The target was a nucleoid-associated protein from a marine sediment metagenome, possibly a single domain of it: MNKKIVGESGAGLVKITLNYLGKAIQVEIDDLIFKETDKQLVSDLFVAALNNVFEKYDTIIKEQIAKTYGIGKNTSLPPLMPGTNGFKN

The starting binder was a nanobody, numbered here sequentially along its chain: QVQLQESGGGLVQPGGSLRLSCAASGFTISNSLLRWYRQAPGEEREFVAFINRDGDYTNYADSVKGRFTISRDNGKNTLYLQMNSLKPEDTAVYFCVAVSRRARTSWGQGTQVTVSS

Structure prediction before any mutation:
């Protein structure tokens, strides 16, 4: 489960999930949204959820890059990801 | 300035009733999606009730159906939750939430409801 990053908006009314490659893999929509007739309100919630998940992705991937290249870690530890998920597809 | 203020919480015996109010200031609730949530200590926040903008559609969590009634008074700019037949498991901090255009989400500060003998 360490492959998922979840963003949300509207106190959880819309949730969008990315994997660590930045691909969107799931959108969860509260039933309330399907009952709402204000299209602009609904659209705003999706935009906000997208921006939220993109911000989280940026933070997490930058931390992963720093960890992979040894920034701020013990120099006595070998690389943990030889040639696989550490190089993204 | 946008604010939501809950009131009406307190200590009540099982089987009792409370009416929560959520007064909005700095915006009108007529353009907002309105919900009640609750959170008991150490638990995740839980949906309680929803009312649409026109007030003609409501929905409730299964655990409160038939006991709780959500309503809104756009003229008083206030959201209500009538809670009847209260049980100890209803003990929580209750929050009102308004969700508006531009994804503006406003939370009240919460009001404590405690159901205990």
């Amino acid at each position: 489960m360490n492959k998922k990053i979840v963003g949300e908006s509207g106190a959880g009314l819309v949730k969008i999930t990315l994997n660590y490659l930045g691909k969107a893999i799931q959108v969860e929509i509260d039933d309330l949204i399907f009952k709402e007739t204000d299209k602009q309100l609904v659209s705003d919630l999706f935009v906000a959820a997208l921006n939220n998940v993109f911000e989280k992705y940026d933070t997490i991937i930058k931390e992963q890059i720093a960890k992979t290249y040894g920034i701020g870690k013990n120099t006595s530890l070998p690389p943990l990801m030889p040639g696989t998920n550490g190089f993204k597809n | 300035q946008v604010q939501l203020q809950e009131s009406g919480g307190g200590l009540v015996q099982p089987g009792g009733s409370l009416r929560l109010s959520c007064a909005a200031s700095g915006f009108t609730i007529s353009n907002s999606l309105l919900r009640w949530y609750r959170q008991a200590p150490g638990e995740e926040r839980e949906f309680v009730a929803f009312i649409n903008r026109d007030g003609d559609y409501t929905n409730y969590a299964d655990s409160v159906k038939g006991r709780f009634t959500i309503s809104r008074d756009n003229g008083k700019n206030t959201l209500y939750l009538q809670m009847n037949s209260l049980k100890p498991e209803d003990t929580a901090v209750y929050f009102c939430v308004a969700v508006s255009r531009r994804a503006r989400t406003s939370w009240g500060q919460g009001t404590q409801v405690t159901v205990s003998s």

The site combined hydrophobic side chains (Leu13, Leu32, Leu41, Leu45), a loop of small residues (Gly10, Ala11, Gly12) and several acids (Asp30, Asp31, Glu36, Asp38, Asp44), with Lys35 among them. Every structure and outcome we will look at was computed, not measured.

## Variant 1

We tried Tyr57Pro with Arg101Tyr, and predicted binding dropped. The binder's Tyr57, in CDR2, had rested against target Lys35, while Arg101, in CDR3, had formed a salt bridge with Asp38. Tyrosine cannot supply that charge, but the variant had no reliable pose to show what happened.

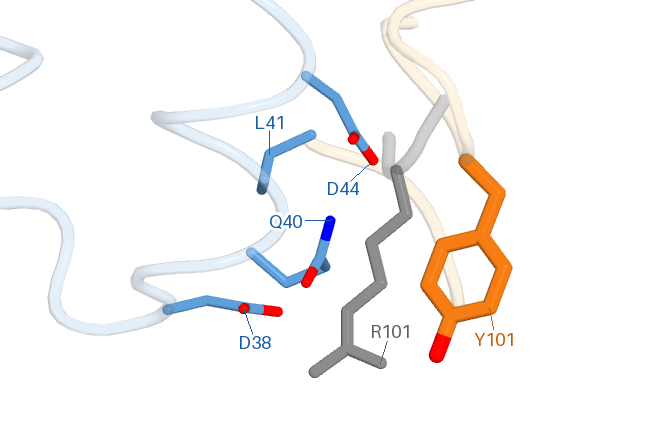
Arg101Tyr beside target Asp38, Gln40, Leu41 and Asp44, with the old side chain gray, the new one orange and target residues blue. Here and below, any dashes link polar atoms that lie close in one sampled model; the text counts only contacts that most of the models share.

## Variant 2

With Tyr57Ile and Thr105Asn, the nanobody was predicted to bind more loosely. Thr105, in CDR3, had lain against the target's Gly10 and Ala11. The placement of this variant was too uncertain for contacts to explain the loss.

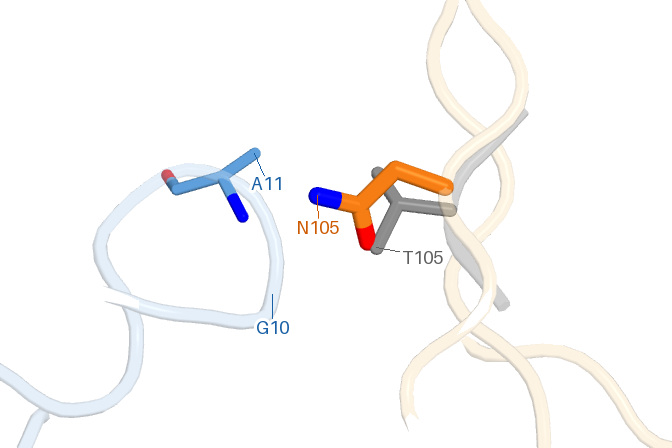
Thr105Asn near target Gly10 and Ala11.

## Variant 3

Together, Val99Leu and Arg102Tyr appeared to strongly disfavor modelled binding. In CDR3, Val99 had nestled among target Gly10, Leu13 and Leu45, and the backbone of Arg102 had hydrogen-bonded to Asp44. Larger leucine may have crowded that spot, though no dependable pose emerged.

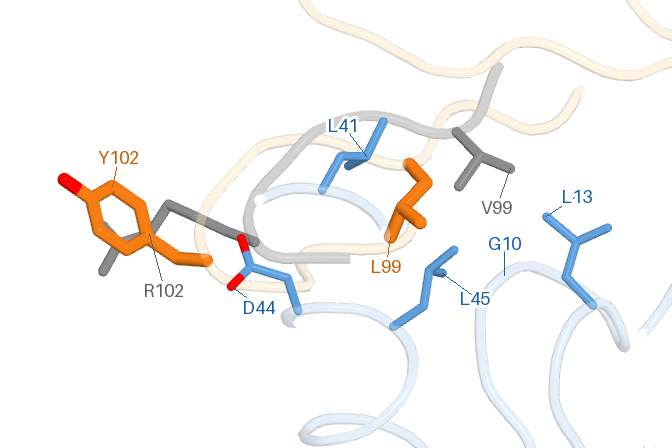
Val99Leu and Arg102Tyr with target Gly10, Leu13, Leu41, Asp44 and Leu45.

## Variant 4

Next came Tyr57Leu with Ser100Pro, and predicted binding fell sharply. Besides losing the ring beside target Lys35, the binder received a proline in CDR3, where serine had only grazed Leu41. Proline could have distorted the loop, but the complex remained unresolved.

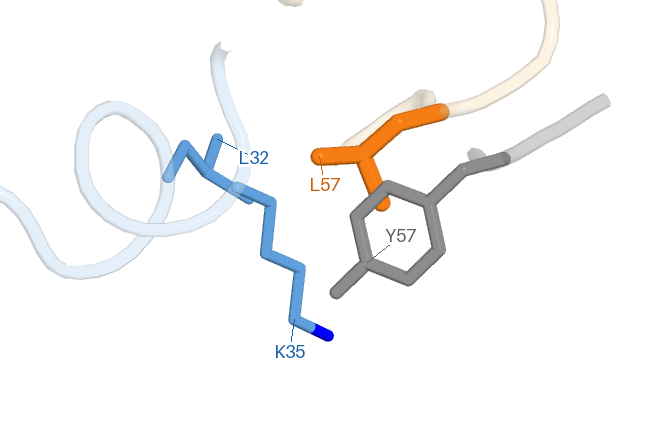
Tyr57Leu near target Leu32 and Lys35.

## Variant 5

With Phe50Met and Arg53Asn, both in CDR2, the binder was expected to hold more tightly. Met50 kept phenylalanine's packing against target Leu32. Asn53 traded a salt bridge to Glu36 and a hydrogen bond to Thr37 for hydrogen bonding and packing with Glu36.

Nearby, the binder's Asn52 gained a hydrogen bond to the Lys35 backbone and Tyr57 reached Leu32, suggesting a better-seated loop. This became the working design.

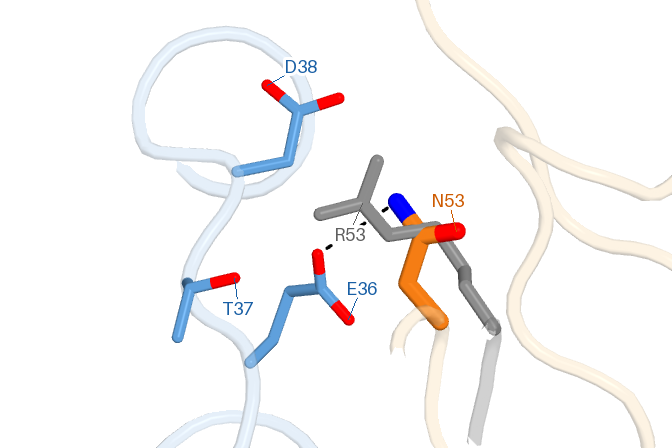
Arg53Asn beside target Glu36, Thr37 and Asp38.

## Variant 6

As a pair, Leu34Thr and Ile51Met appeared to favor computed binding. Position 34, in CDR1, made no consistent target contact before or after, and position 51, in CDR2, only brushed Leu32 either way. The contacts did not explain the gain. Both edits were carried forward.

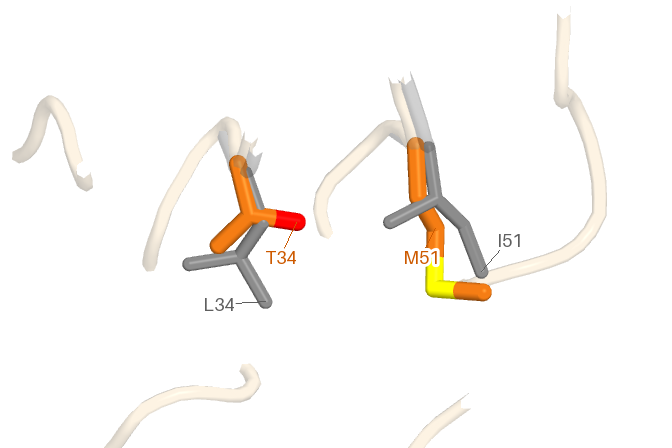
Ile51Met and Leu34Thr, with no target residue close enough to be drawn.

## Variant 7

We tried Tyr57Val with Arg102Lys, and modelled binding dropped steeply. Lys102 kept the backbone hydrogen bond to target Asp44. Val57 still met Lys35 but no longer reached Leu32. The binder's Arg35 also lost Leu32, and Asn52 lost its hydrogen bond, so the shorter side chain at 57 may have unsettled its surroundings.

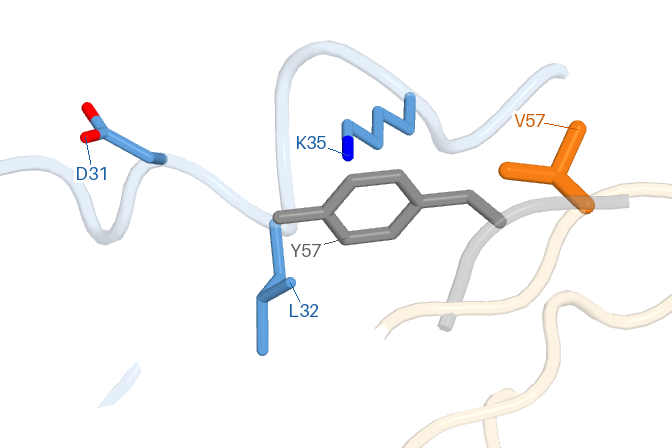
Tyr57Val with target Asp31, Leu32 and Lys35.

## Variant 8

With Asn53Gly and Tyr57Gln, the predicted grip was much looser. Glycine gave up asparagine's hydrogen bonds to target Glu36, and glutamine touched Lys35 but not Leu32. The same Arg35 and Asn52 contacts vanished as in the previous variant, consistent with tyrosine supporting this region.

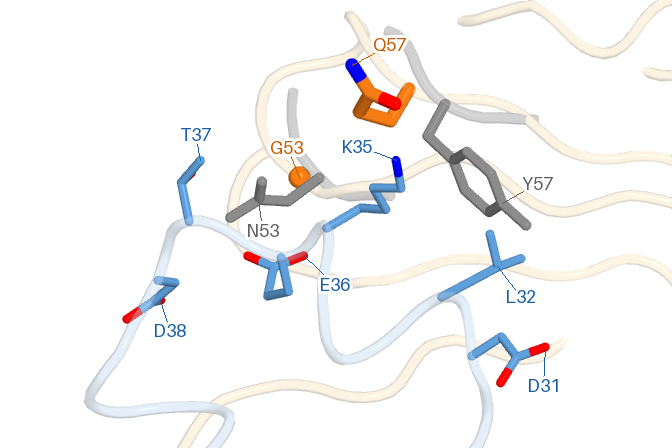
Tyr57Gln and Asn53Gly near target Asp31, Leu32, Lys35 and Glu36.

## Variant 9

Taken together, Met50Asn and Asn53Arg appeared to strengthen predicted binding. Asn50 still packed against target Leu32 and added a hydrogen bond to Asp30, suiting a spot where a hydrophobic residue adjoins an acid. The restored Arg53 regained its salt bridge with Glu36.

The binder's framework Tyr37 also gained a hydrogen bond to the Ala11 backbone and Tyr57 reached Asp31, although Leu33, Arg35 and Asn52 lost contacts. This became the working design.

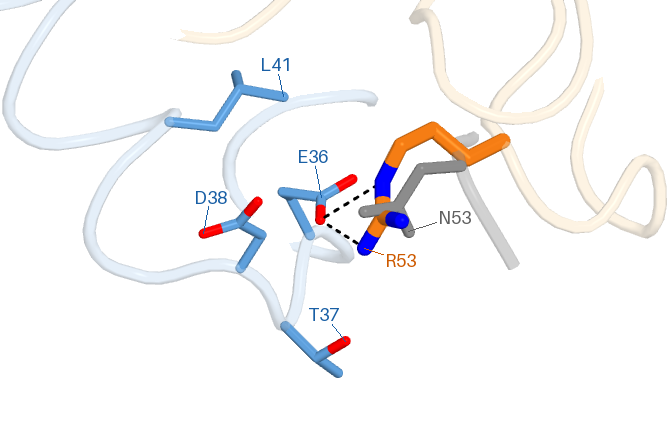
Asn53Arg beside target Glu36, Thr37, Asp38 and Leu41.

## Variant 10

We tried Arg35Glu with Tyr57Asn, and modelled binding held about steady. In CDR1, Glu35 kept arginine's packing on target Leu13 but lost the Asp30 salt bridge and the hydrogen bond to the Ala11 backbone. Asn57 only skimmed Leu32 and Lys35. The contacts left unclear why these losses were tolerated, and the working design stayed unchanged.

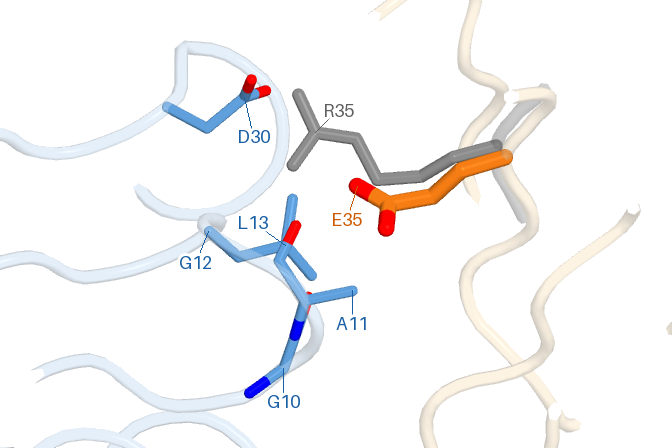
Arg35Glu near target Ala11, Leu13 and Asp30.

## Variant 11

With Arg35Trp and Asn50Gly, the nanobody was expected to bind more loosely. Tryptophan spread over target Gly10, Ala11, Leu13 and Leu32 but made neither of arginine's polar links. Glycine lost the Asp30 hydrogen bond and most contact with Leu32. The extra packing apparently did not make up for these losses.

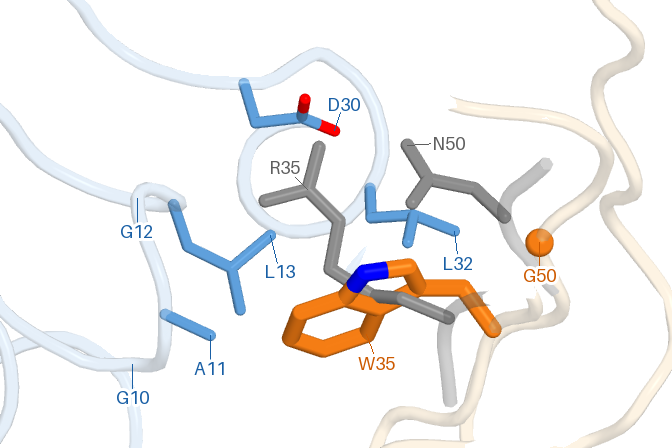
Arg35Trp and Asn50Gly with target Gly10, Ala11, Leu13, Asp30 and Leu32.

## Variant 12

Combined, Leu33Pro and Ala103Leu appeared to weigh heavily against predicted binding. In CDR1, position 33 kept target Leu32 but exchanged Leu13 for Leu41. In CDR3, position 103 moved from Leu45 to Asp44 and Ala48.

Despite new backbone hydrogen bonds around CDR2, the binder lost the Arg53 salt bridge, Val99's packing on Leu13 and Arg102's bond to Asp44. That pattern suggested a shifted fit.

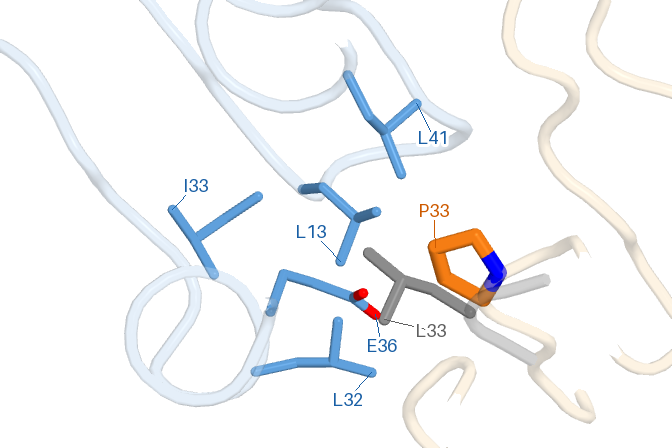
Leu33Pro among target Leu13, Leu32, Glu36 and Leu41.

## Variant 13

Then came Ser32Tyr with Asn50Phe, and computed binding fell a long way. The binder's Ser32, in CDR1, had no lasting target contact. Phenylalanine, the original residue at 50, cannot reproduce asparagine's hydrogen bond to Asp30, but without a trustworthy pose the cause stayed open.

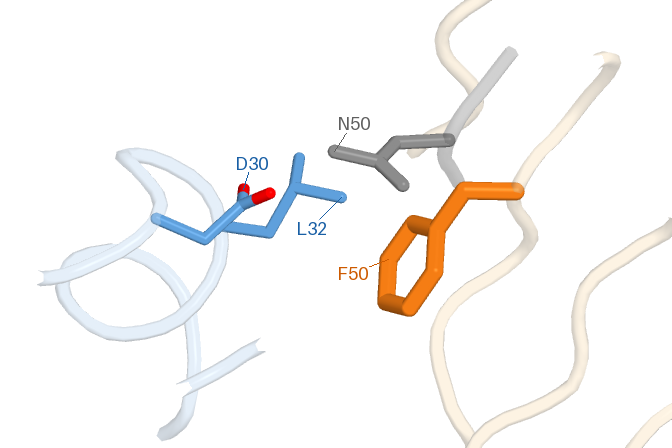
Asn50Phe beside target Asp30 and Leu32.

## Variant 14

With Tyr57Asp and Thr105Trp, predicted binding was far looser. Asp57 formed a salt bridge with target Lys35 but gave up packing on Asp31 and Leu32. Trp105 covered Ser9, Gly10, Ala11 and Ala48, where threonine had made only glancing contact with the loop. Neither addition evidently offset the cost, perhaps that of the lost tyrosine or of the added bulk.

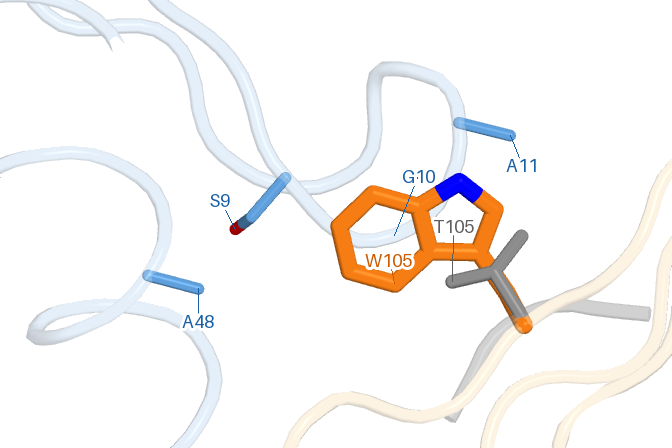
Thr105Trp against target Ser9, Gly10, Ala11 and Ala48.

## Variant 15

Jointly, Arg35Ser and Arg101Ile appeared to disfavor modelled binding. Neither new residue held a stable target contact, so their salt bridges to Asp30 and Asp38 went, along with packing on Leu13 and Leu41. The binder's Arg53 picked up Asp38, apparently without compensating.

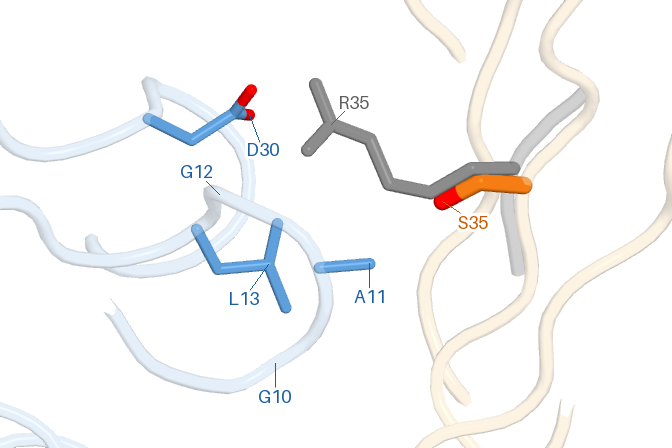
Arg35Ser near target Ala11, Leu13 and Asp30.

## Variant 16

We tried Arg35Gln with Arg102Lys, and predicted binding rose. Gln35 gave up the Asp30 salt bridge but kept target Leu13 and hydrogen-bonded to the backbones of both Gly10 and Ala11. An amide plausibly suits that loop, where glycine and alanine leave the backbone accessible.

Lys102 preserved the backbone bond to Asp44, while the binder's Leu33, Asn52 and Thr105 gained packing. Both edits were kept. Since Arg102Lys also appeared in variant 7, the tyrosine edit looked the likelier source of that earlier loss.

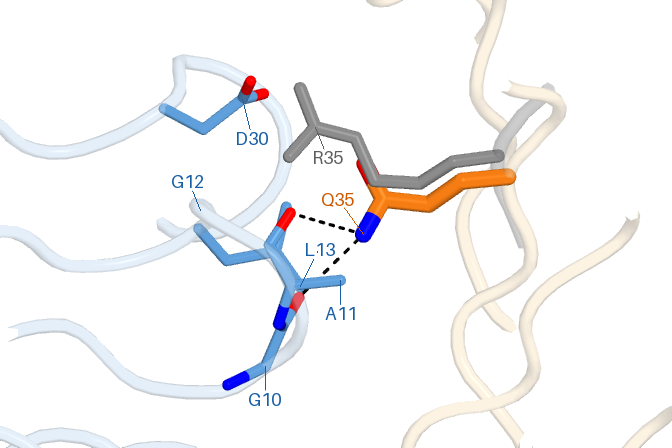
Arg35Gln with target Gly10, Ala11, Gly12, Leu13 and Asp30.

## What this target wanted

That variant was the best overall, with a confidently modelled interface and far better predicted binding than the start. It carried Leu34Thr, Arg35Gln, Phe50Asn, Ile51Met and Arg102Lys: QVQLQESGGGLVQPGGSLRLSCAASGFTISNSLTQWYRQAPGEEREFVANMNRDGDYTNYADSVKGRFTISRDNGKNTLYLQMNSLKPEDTAVYFCVAVSRKARTSWGQGTQVTVSS

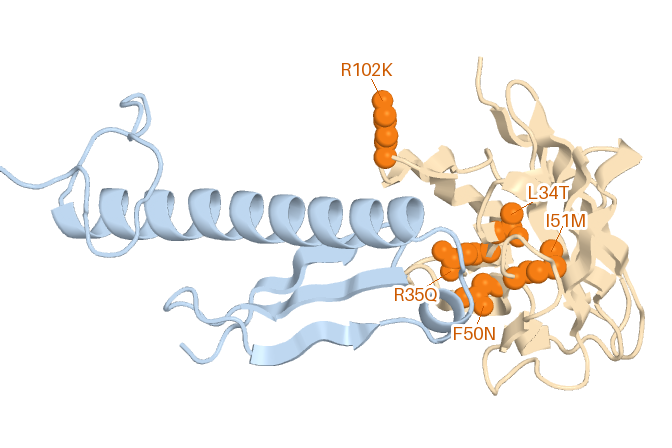
The final complex, with the target pale blue, the binder pale orange and side chains that differ from the start as orange spheres.

Edits always came in pairs, so single-position lessons remain inferences. The predictions favored modest hydrophobic side chains at binder positions 33, 99 and 103, covering the target's leucines. They favored amides where packing and hydrogen bonding were both available: Gln35 at Leu13 and the Gly10–Ala11 backbone, and Asn50 at Leu32 and Asp30. Framework Tyr37 and Trp107 also held Ala11.

The best model kept arginines at 53 and 101 opposite Glu36 and Asp38, though asparagine also served at 53. Position 102 bonded through its backbone with either arginine or lysine. Tyr57 spanned Asp31, Leu32 and Lys35, and no variant replacing it improved, although one with asparagine tied.

The predictions argued against prolines in the binding loops, against cutting contact residues down to glycine or serine, and against added bulk at 35, 99, 103 or 105, even where it touched more of the target.